Editing an antibody Fv against desulfoferrodoxin

Target, bacterial desulfoferrodoxin: MAKATFYKCNESGDIIVKLAGGSANPACCGKDMVELKANTTDAATEKHVPVVSVDGDVLTATVGEVEHPMLDEHFINFVYVETESGMLVKQLNPGEAPTASFNLNGEKAVAVYEYCNLHGLWVAEL

Starting Fv, with VH and VL each numbered sequentially: VH: EVQLVESGAEVKKPGSSVKVSCKASGDIFSNGATSWVRQAPGQGLEWMGGIFLLFDTINYAQKFQGRVTITADESTSTAYMELSSLRSEDTAVYYCARGPSVDEKTRYSSGGLEVWGQGTTVTVSS VL: QSALTQPASVSGSLGQSVTISCTGSSSDFGRYNRRSWYQQHPGKAPNLMIYDTNRPSGVSNRFSGSKSGNTASLTISGLQAEDEADYYCSSLPGNLRYVFGGGTKLTVL

Co-folded model of the target and the binder:
């Protein structure tokens, strides 16, 4: 399975993931979208790298070792789990804990991403 | 019990600048986002921008990008909005408003603009 | 910038109920389809009445918020003369730039 590629439109705040295709760069609001490179933003690693546990088929991700704020202006938007053959995604909201649980249904998780609206994309490789 | 008090009414010439102040009482200045919202006579509400000192974040509405500057002085609990290159269309009441205060323990919060200043009338005429 | 569409005016009789709609983009997801509602009397600052579907402390239980799809609704029951005002919806989209609807003038008959 190809690794997920995430893009952002800085004008709108839209985030997309490219599921298939060639080398074309997606566009939004009349401009090329910016590819998000995980773990490259100058911000606190202990608040952003997902902490992952797997118990049987249940994967739980909490963002991060020091729990991230969940405020209207600054929050974790989603958690994305890459498996060997697919992916699972859950959206999070301000006012909620920065935590998501997934049923893997016998799939093996290989990476967990999270997106912070101020500090970008972060990943824990499994 | 949080209150916002704005500076007094101003009359300005086209091409000049205006700087409106918004003083917070109740000792929550850095723990909440401060927004500036204007309203021209007989018109609706128009968001201009905001500042959230806790996360060193400033955002401007696209319409005002390049003409508006929002700053704050934490020592006096005062936010400022400066609008340059004034035109007659900038005649309006200028409000400051605050979002919910952040609870330092949970750091979860979600809400609207809960507290508003009384408004500052700015008249731009030749 | 996303647009929020409200009717320009609504009216209702004393003691009746009225509903004001606020419709956003069909592409709004999760957090982005949350709406706040503000009441504004002439010459006064706006006052927060509803955040999403929640009523802030101190706001009368005659005011309620609901949502379905991309439309949020403010319902005012038991209309009183003091409810005559302008009502604005707003949202905070993913680019962190607040958007206000055009406003709805409520007339109490």
């Amino acid at each position: 399975m190809a690794k997920a590629t995430f893009y952002k439109c800085n004008e709108s705040g839209d985030i997309i993931v490219k599921l298939a295709g060639g080398s074309a760069n997606p566009a939004c609001c009349g401009k090329d979208m910016v590819e998000l490179k995980a773990n490259t933003t100058d911000a606190a690693t202990e608040k952003h790298v997902p902490v992952v546990s797997v118990d049987g088929d249940v994967l739980t991700a909490t963002v991060g070792e020091v729990e991230h704020p969940m405020l209207d202006e600054h929050f974790i938007n989603f958690v994305y789990v890459e498996t060997e053959s697919g992916m699972l995604v859950k959206q999070l909201n301000p006012g909620e804990a920065p935590t998501a649980s997934f049923n893997l249904n016998g799939e093996k998780a290989v990476a967990v991403y999270e997106y912070c609206n101020l500090h970008g994309l972060w990943v824990a490789e499994l | 019990e949080v209150q916002l008090v704005e500076s007094g009414a101003e009359v300005k010439k086209p091409g000049s600048s205006v700087k409106v102040s918004c003083k917070a009482s109740g000792d929550i200045f850095s723990n909440g986002a401060t927004s500036w919202v204007r309203q021209a006579p007989g018109q609706g509400l128009e968001w201009m921008g905001g500042i959230f000192l806790l996360f060193d974040t400033i955002n401007y509405a696209q319409k005002f990008q390049g003409r508006v500057t929002i700053t704050a002085d934490e020592s006096t609990s005062t936010a400022y909005m400066e609008l340059s290159s004034l035109r007659s269309e900038d005649t309006a009441v200028y409000y400051c408003a605050r979002g919910p205060s952040v609870d330092e323990k949970t750091r979860y919060s979600s809400g609207g603009l809960e507290v508003w200043g009384q408004g500052t009338t700015v008249t731009v005429s030749s | 910038q996303s647009a929020l569409t409200q009717p320009a005016s609504v009216s209702g009789s004393l003691g009746q109920s009225v509903t004001i709609s606020c419709t956003g983009s069909s592409s709004d997801f999760g957090r982005y389809n949350r709406r706040s509602w503000y009441q504004q009397h002439p010459g006064k600052a706006p006052n927060l009445m509803i955040y999403d579907t929640n009523r802030p402390s101190g706001v009368s239980n005659r005011f309620s918020g609901s949502k379905s799809g991309n439309t949020a609704s403010l319902t005012i029951s038991g209309l009183q003369a003091e409810d005559e005002a302008d009502y604005y919806c707003s949202s905070l989209p993913g680019n962190l730039r607040y958007v206000f609807g055009g406003g709805t003038k409520l007339t109490v008959l």

Nothing here has been measured: the structures and all effects on binding are a model's predictions.

1. The first round tries VH Ala33Arg and VL Pro93Arg/Asn95Ser. VH Ala33 grazes target Glu73, VL Pro93 has no stable contact, and VL Asn95 hydrogen-bonds to the backbone of target Glu11 and Ser12. The set is predicted to weaken binding greatly. No reliable pose emerges, so contacts cannot explain the result.

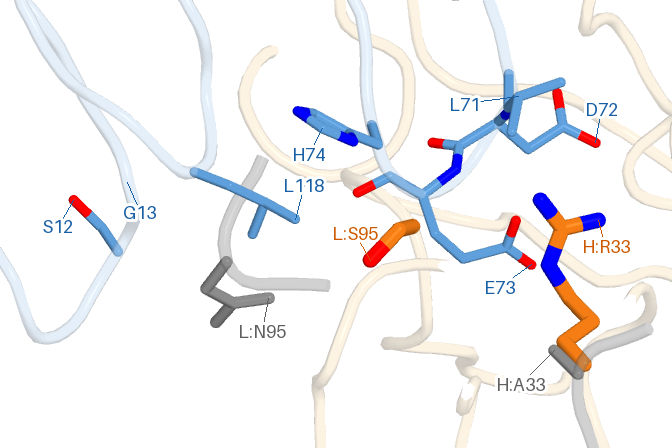
VL Asn95Ser and VH Ala33Arg overlaid on the starting pose, with old side chains gray, new ones orange, and target residues, including Ser12 and Glu73, blue. Here and below, any dashes link polar atoms that lie close in one sampled model; the description keeps to bonds found in a majority of the models.

2. Next come VH Ile28Thr/Gly112Ala and VL Pro93Arg/Gly94Phe. Of the old residues, only VL Gly94 reaches the target, brushing Ser12 and Gly13. The modelled interface deteriorates sharply, and the starting design remains the current lead. The variant's placement is uncertain; a phenyl ring may be too bulky where glycine sat, though that edit is not isolated.

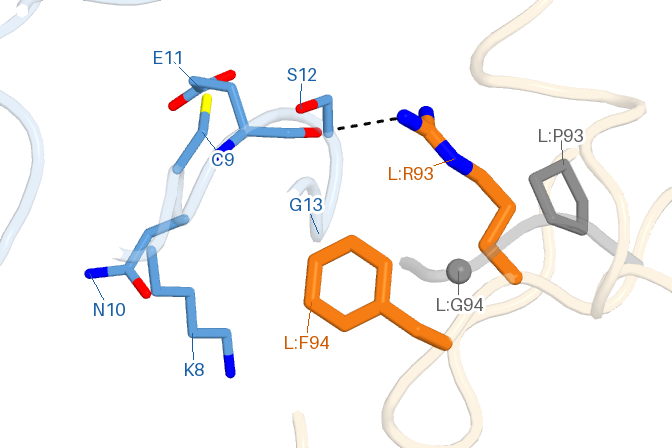
VL Pro93Arg/Gly94Phe beside target residues Lys8 to Gly13.

3. This round combines VH Ala33Arg/Thr57Phe with VL Pro93Arg/Gly94Asn. VH Ala33 and Thr57 lightly touch target Glu73 and Leu118, respectively; VL Gly94 skims target Ser12 and Gly13, and VL Pro93 has no partner. The combination is predicted to strengthen binding and becomes the current lead. VL Arg93 forms a salt bridge with target Glu11 and hydrogen-bonds to its backbone, while VL Asn94 bonds to target Asn77 and, through its own backbone, Asn117. VH Phe57 rests against target Leu118, and VH Arg33 makes no lasting contact. The pose also shifts, pairing VH Glu104 with target Lys47 and moving the backbone bond of VH Arg107 from target Met70 to Gly95. Better charge pairing and hydrogen bonding probably contribute, but both new arginines also appear in round 1, so their value seems to depend on context.

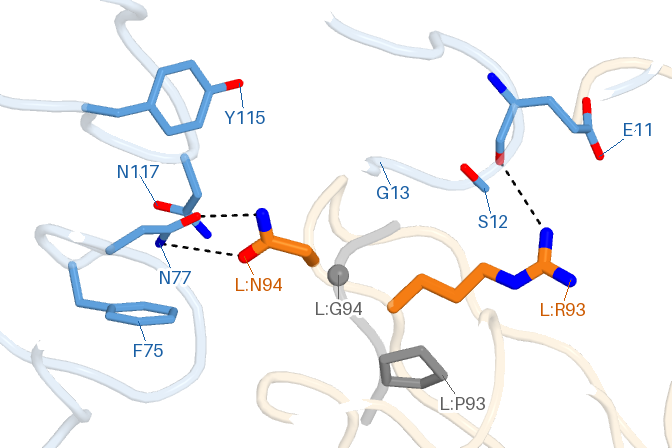
VL Pro93Arg/Gly94Asn with target Glu11, Asn77 and Asn117.

4. The edits are VH Val102Leu/Arg107Glu and VL Tyr32Asp/Arg34Gln. VH Val102 sits against target Leu71, and VL Tyr32 against target Phe75 and Asn77; VH Arg107 and VL Arg34 form salt bridges with target Glu67 and Asp72, respectively. These changes are expected to hurt badly. There is no dependable pose, but removing arginines and adding acids plausibly sets up repulsion with this acidic surface.

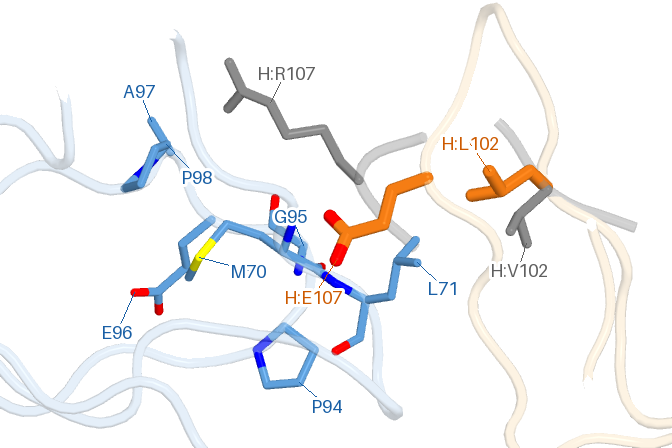
VH Val102Leu/Arg107Glu overlaid on the earlier pose, near target Met70, Leu71 and Gly95.

5. This round tests VH Tyr108Phe/Gly111Glu and VL Arg93Asn/Tyr98Ser. VH Tyr108 leans on target Asp72, VH Gly111 grazes target Asp72 and Glu73, VL Arg93 pairs with target Glu11, and VL Tyr98 has no regular contact. The set is predicted to impair binding severely. VH Phe108 and Glu111 make only glancing contacts, VL Asn93 holds nothing, and VL Asn95 loses its bond to the target Glu11 backbone. Releasing Glu11 and placing a carboxylate beside target acids are both likely costs.

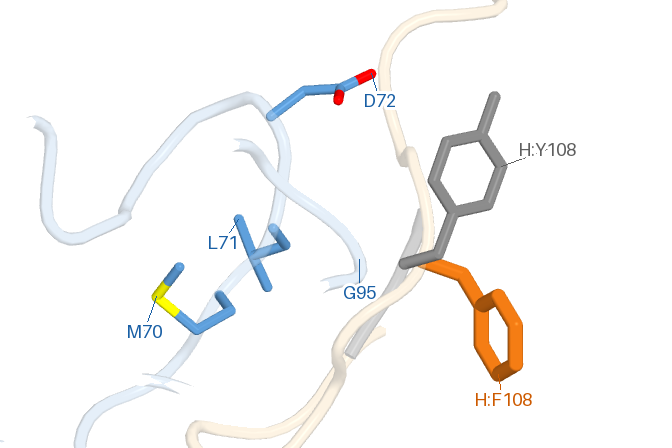
VH Tyr108Phe with target Met70, Leu71, Asp72 and Gly95.

6. VH Phe57Thr/Arg107Tyr is joined by VL Arg31Tyr/Leu96Asn. VH Phe57 and VL Leu96 both cover target Leu118, VH Arg107 pairs with target Glu67, and VL Arg31 contacts target Gln91 and Asn93. Together the edits are predicted to diminish binding greatly. The model cannot place the variant with confidence; losing a charge pair along with nonpolar cover is one possible cause.

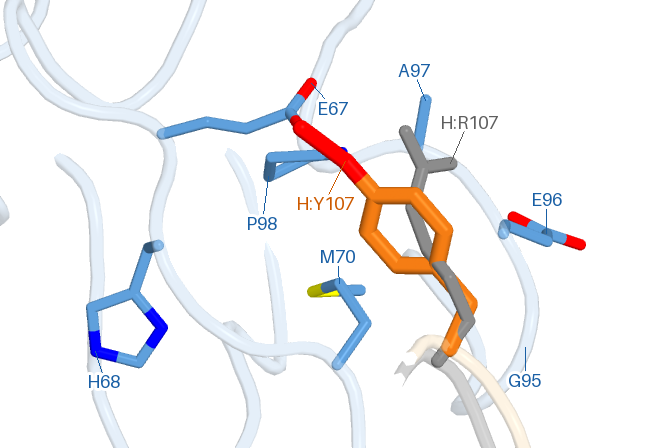
VH Arg107Tyr with target Glu67, Met70 and Gly95 to Pro98.

7. The round applies VH Phe57Thr/Arg107Lys/Ser109Ala. Phe57 meets target Leu118, Arg107 holds target Glu67 while lying along Gly95 and Ala97, and Ser109 skims target Leu71 to Glu73. The modelled interface deteriorates. In a shifted pose, VH Thr57 leaves the target, VH Lys107 and Ala109 only brush target Leu71, and VH Phe55 loses target His74. New contacts, including a hydrogen bond from VH Tyr108 to target Asp72, apparently do not compensate. Lysine keeps the charge but not the salt bridge, suggesting that arginine's reach and flat guanidinium group matter.

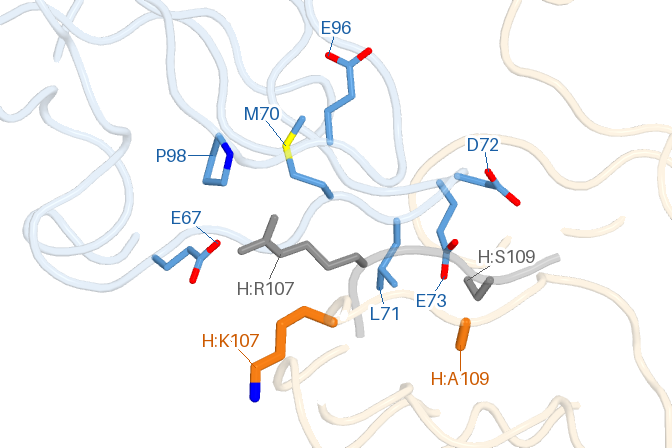
VH Arg107Lys/Ser109Ala with target Glu67 and Met70 to Glu73.

8. VH Phe57Thr and VL Arg93Pro/Asn94Gly restore starting residues at positions that touch target Leu118, Glu11 and Asn77, respectively. The reversal is predicted to weaken binding. VH Thr57 still meets target Leu118, but VL Pro93 and Gly94 lose their predecessors' polar bonds, and VL Tyr32 and Asn95 lose bonds to the target backbone. This points toward the VL pair, without separating the edits.

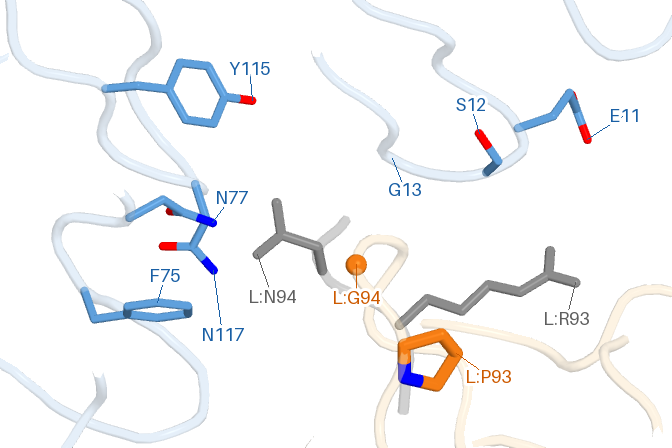
VL Arg93Pro/Asn94Gly with target Glu11, Asn77 and Asn117.

9. VL Leu96His/Arg97Asn replaces a leucine lying against target Glu73 and Leu118 and an arginine paired with target Glu11. The pair is expected to hurt substantially. VL His96 keeps the leucine's partners, but VL Asn97 only grazes target Asn10 and Glu11, and VH Phe52 leaves target Glu73. The lost salt bridge is the likeliest reason, although histidine's polarity may contribute.

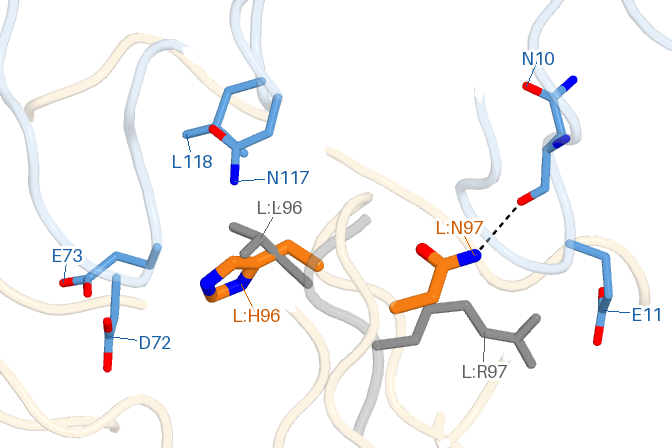
VL Leu96His/Arg97Asn with target Asn10, Glu11, Glu73 and Leu118.

10. Here the edits are VH Phe52Arg and VL Arg93Ile/Arg97Asn. The phenylalanine rests on target Glu73, and both arginines pair with target Glu11. The changes are predicted to impair binding heavily. No trustworthy pose is available, but stripping positive charge from around Glu11 would fit rounds 5 and 9.

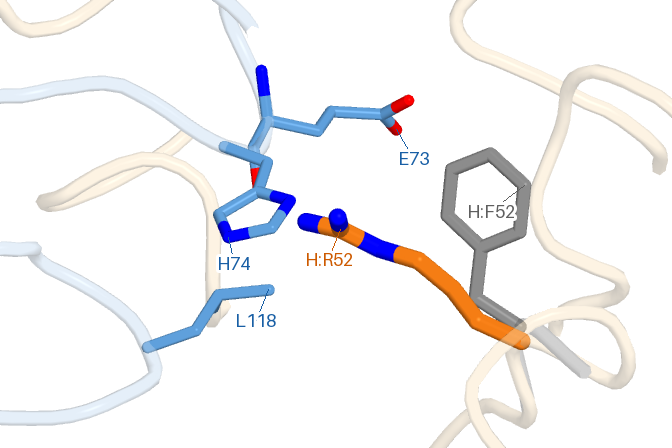
VH Phe52Arg overlaid on the earlier pose, with target Glu73, His74 and Leu118.

11. This round makes VH Arg33Ala/Phe57Ser/Arg107Lys/Ser109Ala. Arg33 has no stable partner, Phe57 and Arg107 engage target Leu118 and Glu67, respectively, and Ser109 brushes target Leu71 to Glu73. The modelled interface deteriorates markedly, leaving the pose unresolved. Only VH Ala33 and Ser57 distinguish this variant from round 7, so either or both may account for the larger drop.

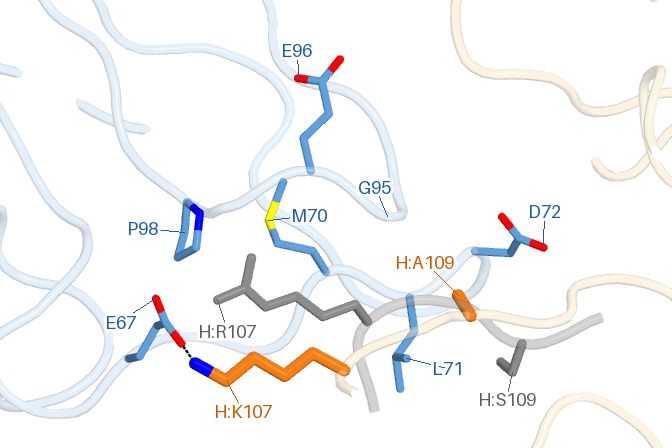
VH Arg107Lys/Ser109Ala with target Glu67, Met70, Leu71 and Asp72.

12. VH Phe55Met/Arg107Glu alters a ring nestled among target Leu71, His74 and Leu118, and the arginine paired with target Glu67. It is predicted to diminish binding sharply. Without a credible pose the cause is uncertain, but glutamate could repel target Glu67, and flexible methionine may fill the ring's space poorly.

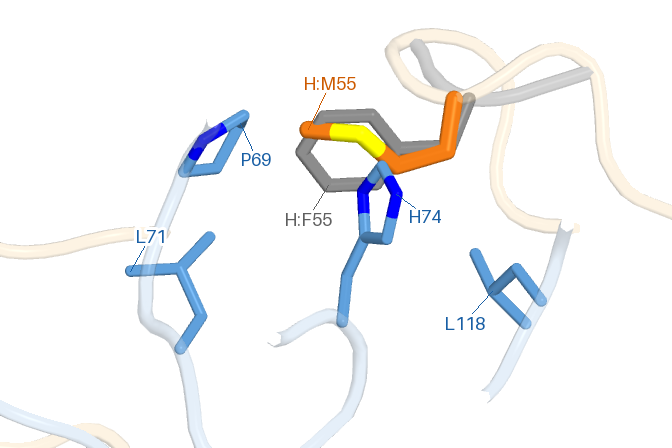
VH Phe55Met with target Pro69, Leu71, His74 and Leu118.

13. VH Thr106Lys/Tyr108Ser changes residues that lie against target Leu71 and Asp72, respectively. The pair is predicted to improve binding and is carried into the current lead. VH Lys106 merely brushes target Met70, VH Ser108 has no persistent contact, and VL Arg97 gains packing against target Glu11. These contacts hardly explain the gain; added positive charge near an acidic surface might.

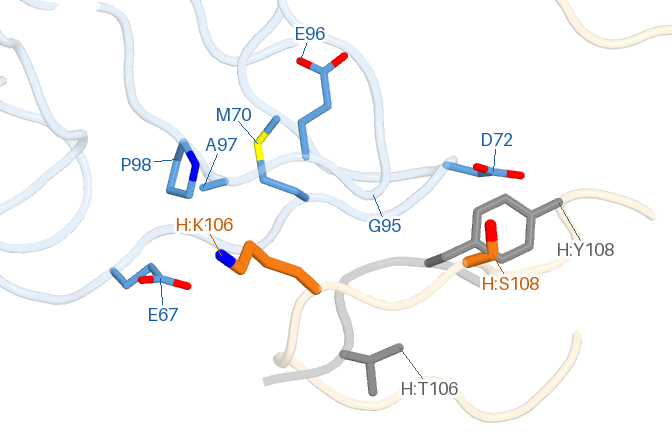
VH Thr106Lys/Tyr108Ser with target Glu67, Met70 and Asp72.

14. The round tries VH Glu104Phe/Lys106Trp and VL Tyr32Leu. VH Glu104 pairs with target Lys47, VH Lys106 grazes target Met70, and VL Tyr32 covers target Phe75 and Asn77 while bonding to the backbone of Asn77 and Leu92. The set is expected to hurt. VH Trp106 gains contact with target Pro69 to Leu71, and VL Arg31 adds hydrogen bonds, but VH Phe104 finds no partner and VL Leu32 keeps only the packing. The lost salt bridge and tyrosine hydrogen bonds probably outweigh the gains.

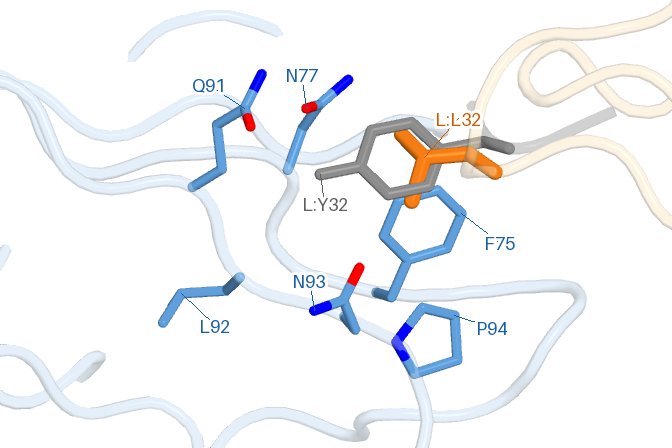
VL Tyr32Leu with target Phe75, Asn77, Gln91 and Leu92.

15. VH Glu114Asp accompanies VL Arg31His/Leu92Met. Of the old residues, only VL Arg31 steadily engages the target, lying against Gln91 and hydrogen-bonding to Asn93. The edits are predicted to boost binding and join the current lead. VL His31 preserves those contacts, VL Met92 reaches target Glu73, and VH Asp114 has no partner. VL Tyr32 gains a hydrogen bond to target Gln91, and VL Asn94 to the target Gly13 backbone. A closer fit of the VL loops seems likely, though no single edit can be credited.

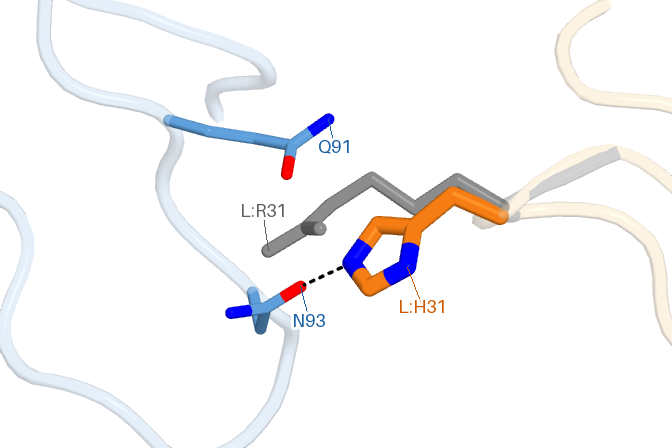
VL Arg31His with target Gln91 and Asn93.

The best design overall comes from round 15 and is predicted to bind far better than the start. It carries VH Ala33Arg/Thr57Phe/Thr106Lys/Tyr108Ser/Glu114Asp and VL Arg31His/Leu92Met/Pro93Arg/Gly94Asn.

Final sequence: VH: EVQLVESGAEVKKPGSSVKVSCKASGDIFSNGRTSWVRQAPGQGLEWMGGIFLLFDFINYAQKFQGRVTITADESTSTAYMELSSLRSEDTAVYYCARGPSVDEKKRSSSGGLDVWGQGTTVTVSS VL: QSALTQPASVSGSLGQSVTISCTGSSSDFGHYNRRSWYQQHPGKAPNLMIYDTNRPSGVSNRFSGSKSGNTASLTISGLQAEDEADYYCSSMRNNLRYVFGGGTKLTVL

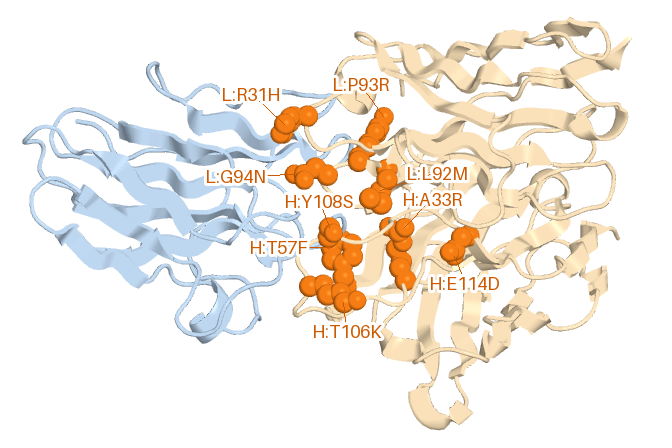
The whole final complex, with the target pale blue, the binder pale orange and side chains that differ from the start as orange spheres.

For this target, the predictions favor matched charges: arginines at VL 93 and 97 for target Glu11, at VL 34 for target Asp72 and at VH 107 for target Glu67, with glutamate at VH 104 for target Lys47. They favor nonpolar side chains over the target patch of Leu71, Glu73, His74 and Leu118, supplied by VH Phe52, Phe55, Phe57 and Val102 and VL Met92 and Leu96. Around target Asn77, Gln91 and Asn93, they favor side chains that both pack and hydrogen-bond, as VL His31, Tyr32 and Asn94 do.

Because the edits come in groups, preferences at single positions remain inferences. The predictions argue against acids at VH 107 or 111, lysine as a stand-in for VH Arg107, removing either arginine facing target Glu11, and trading paired polar groups for hydrophobic bulk.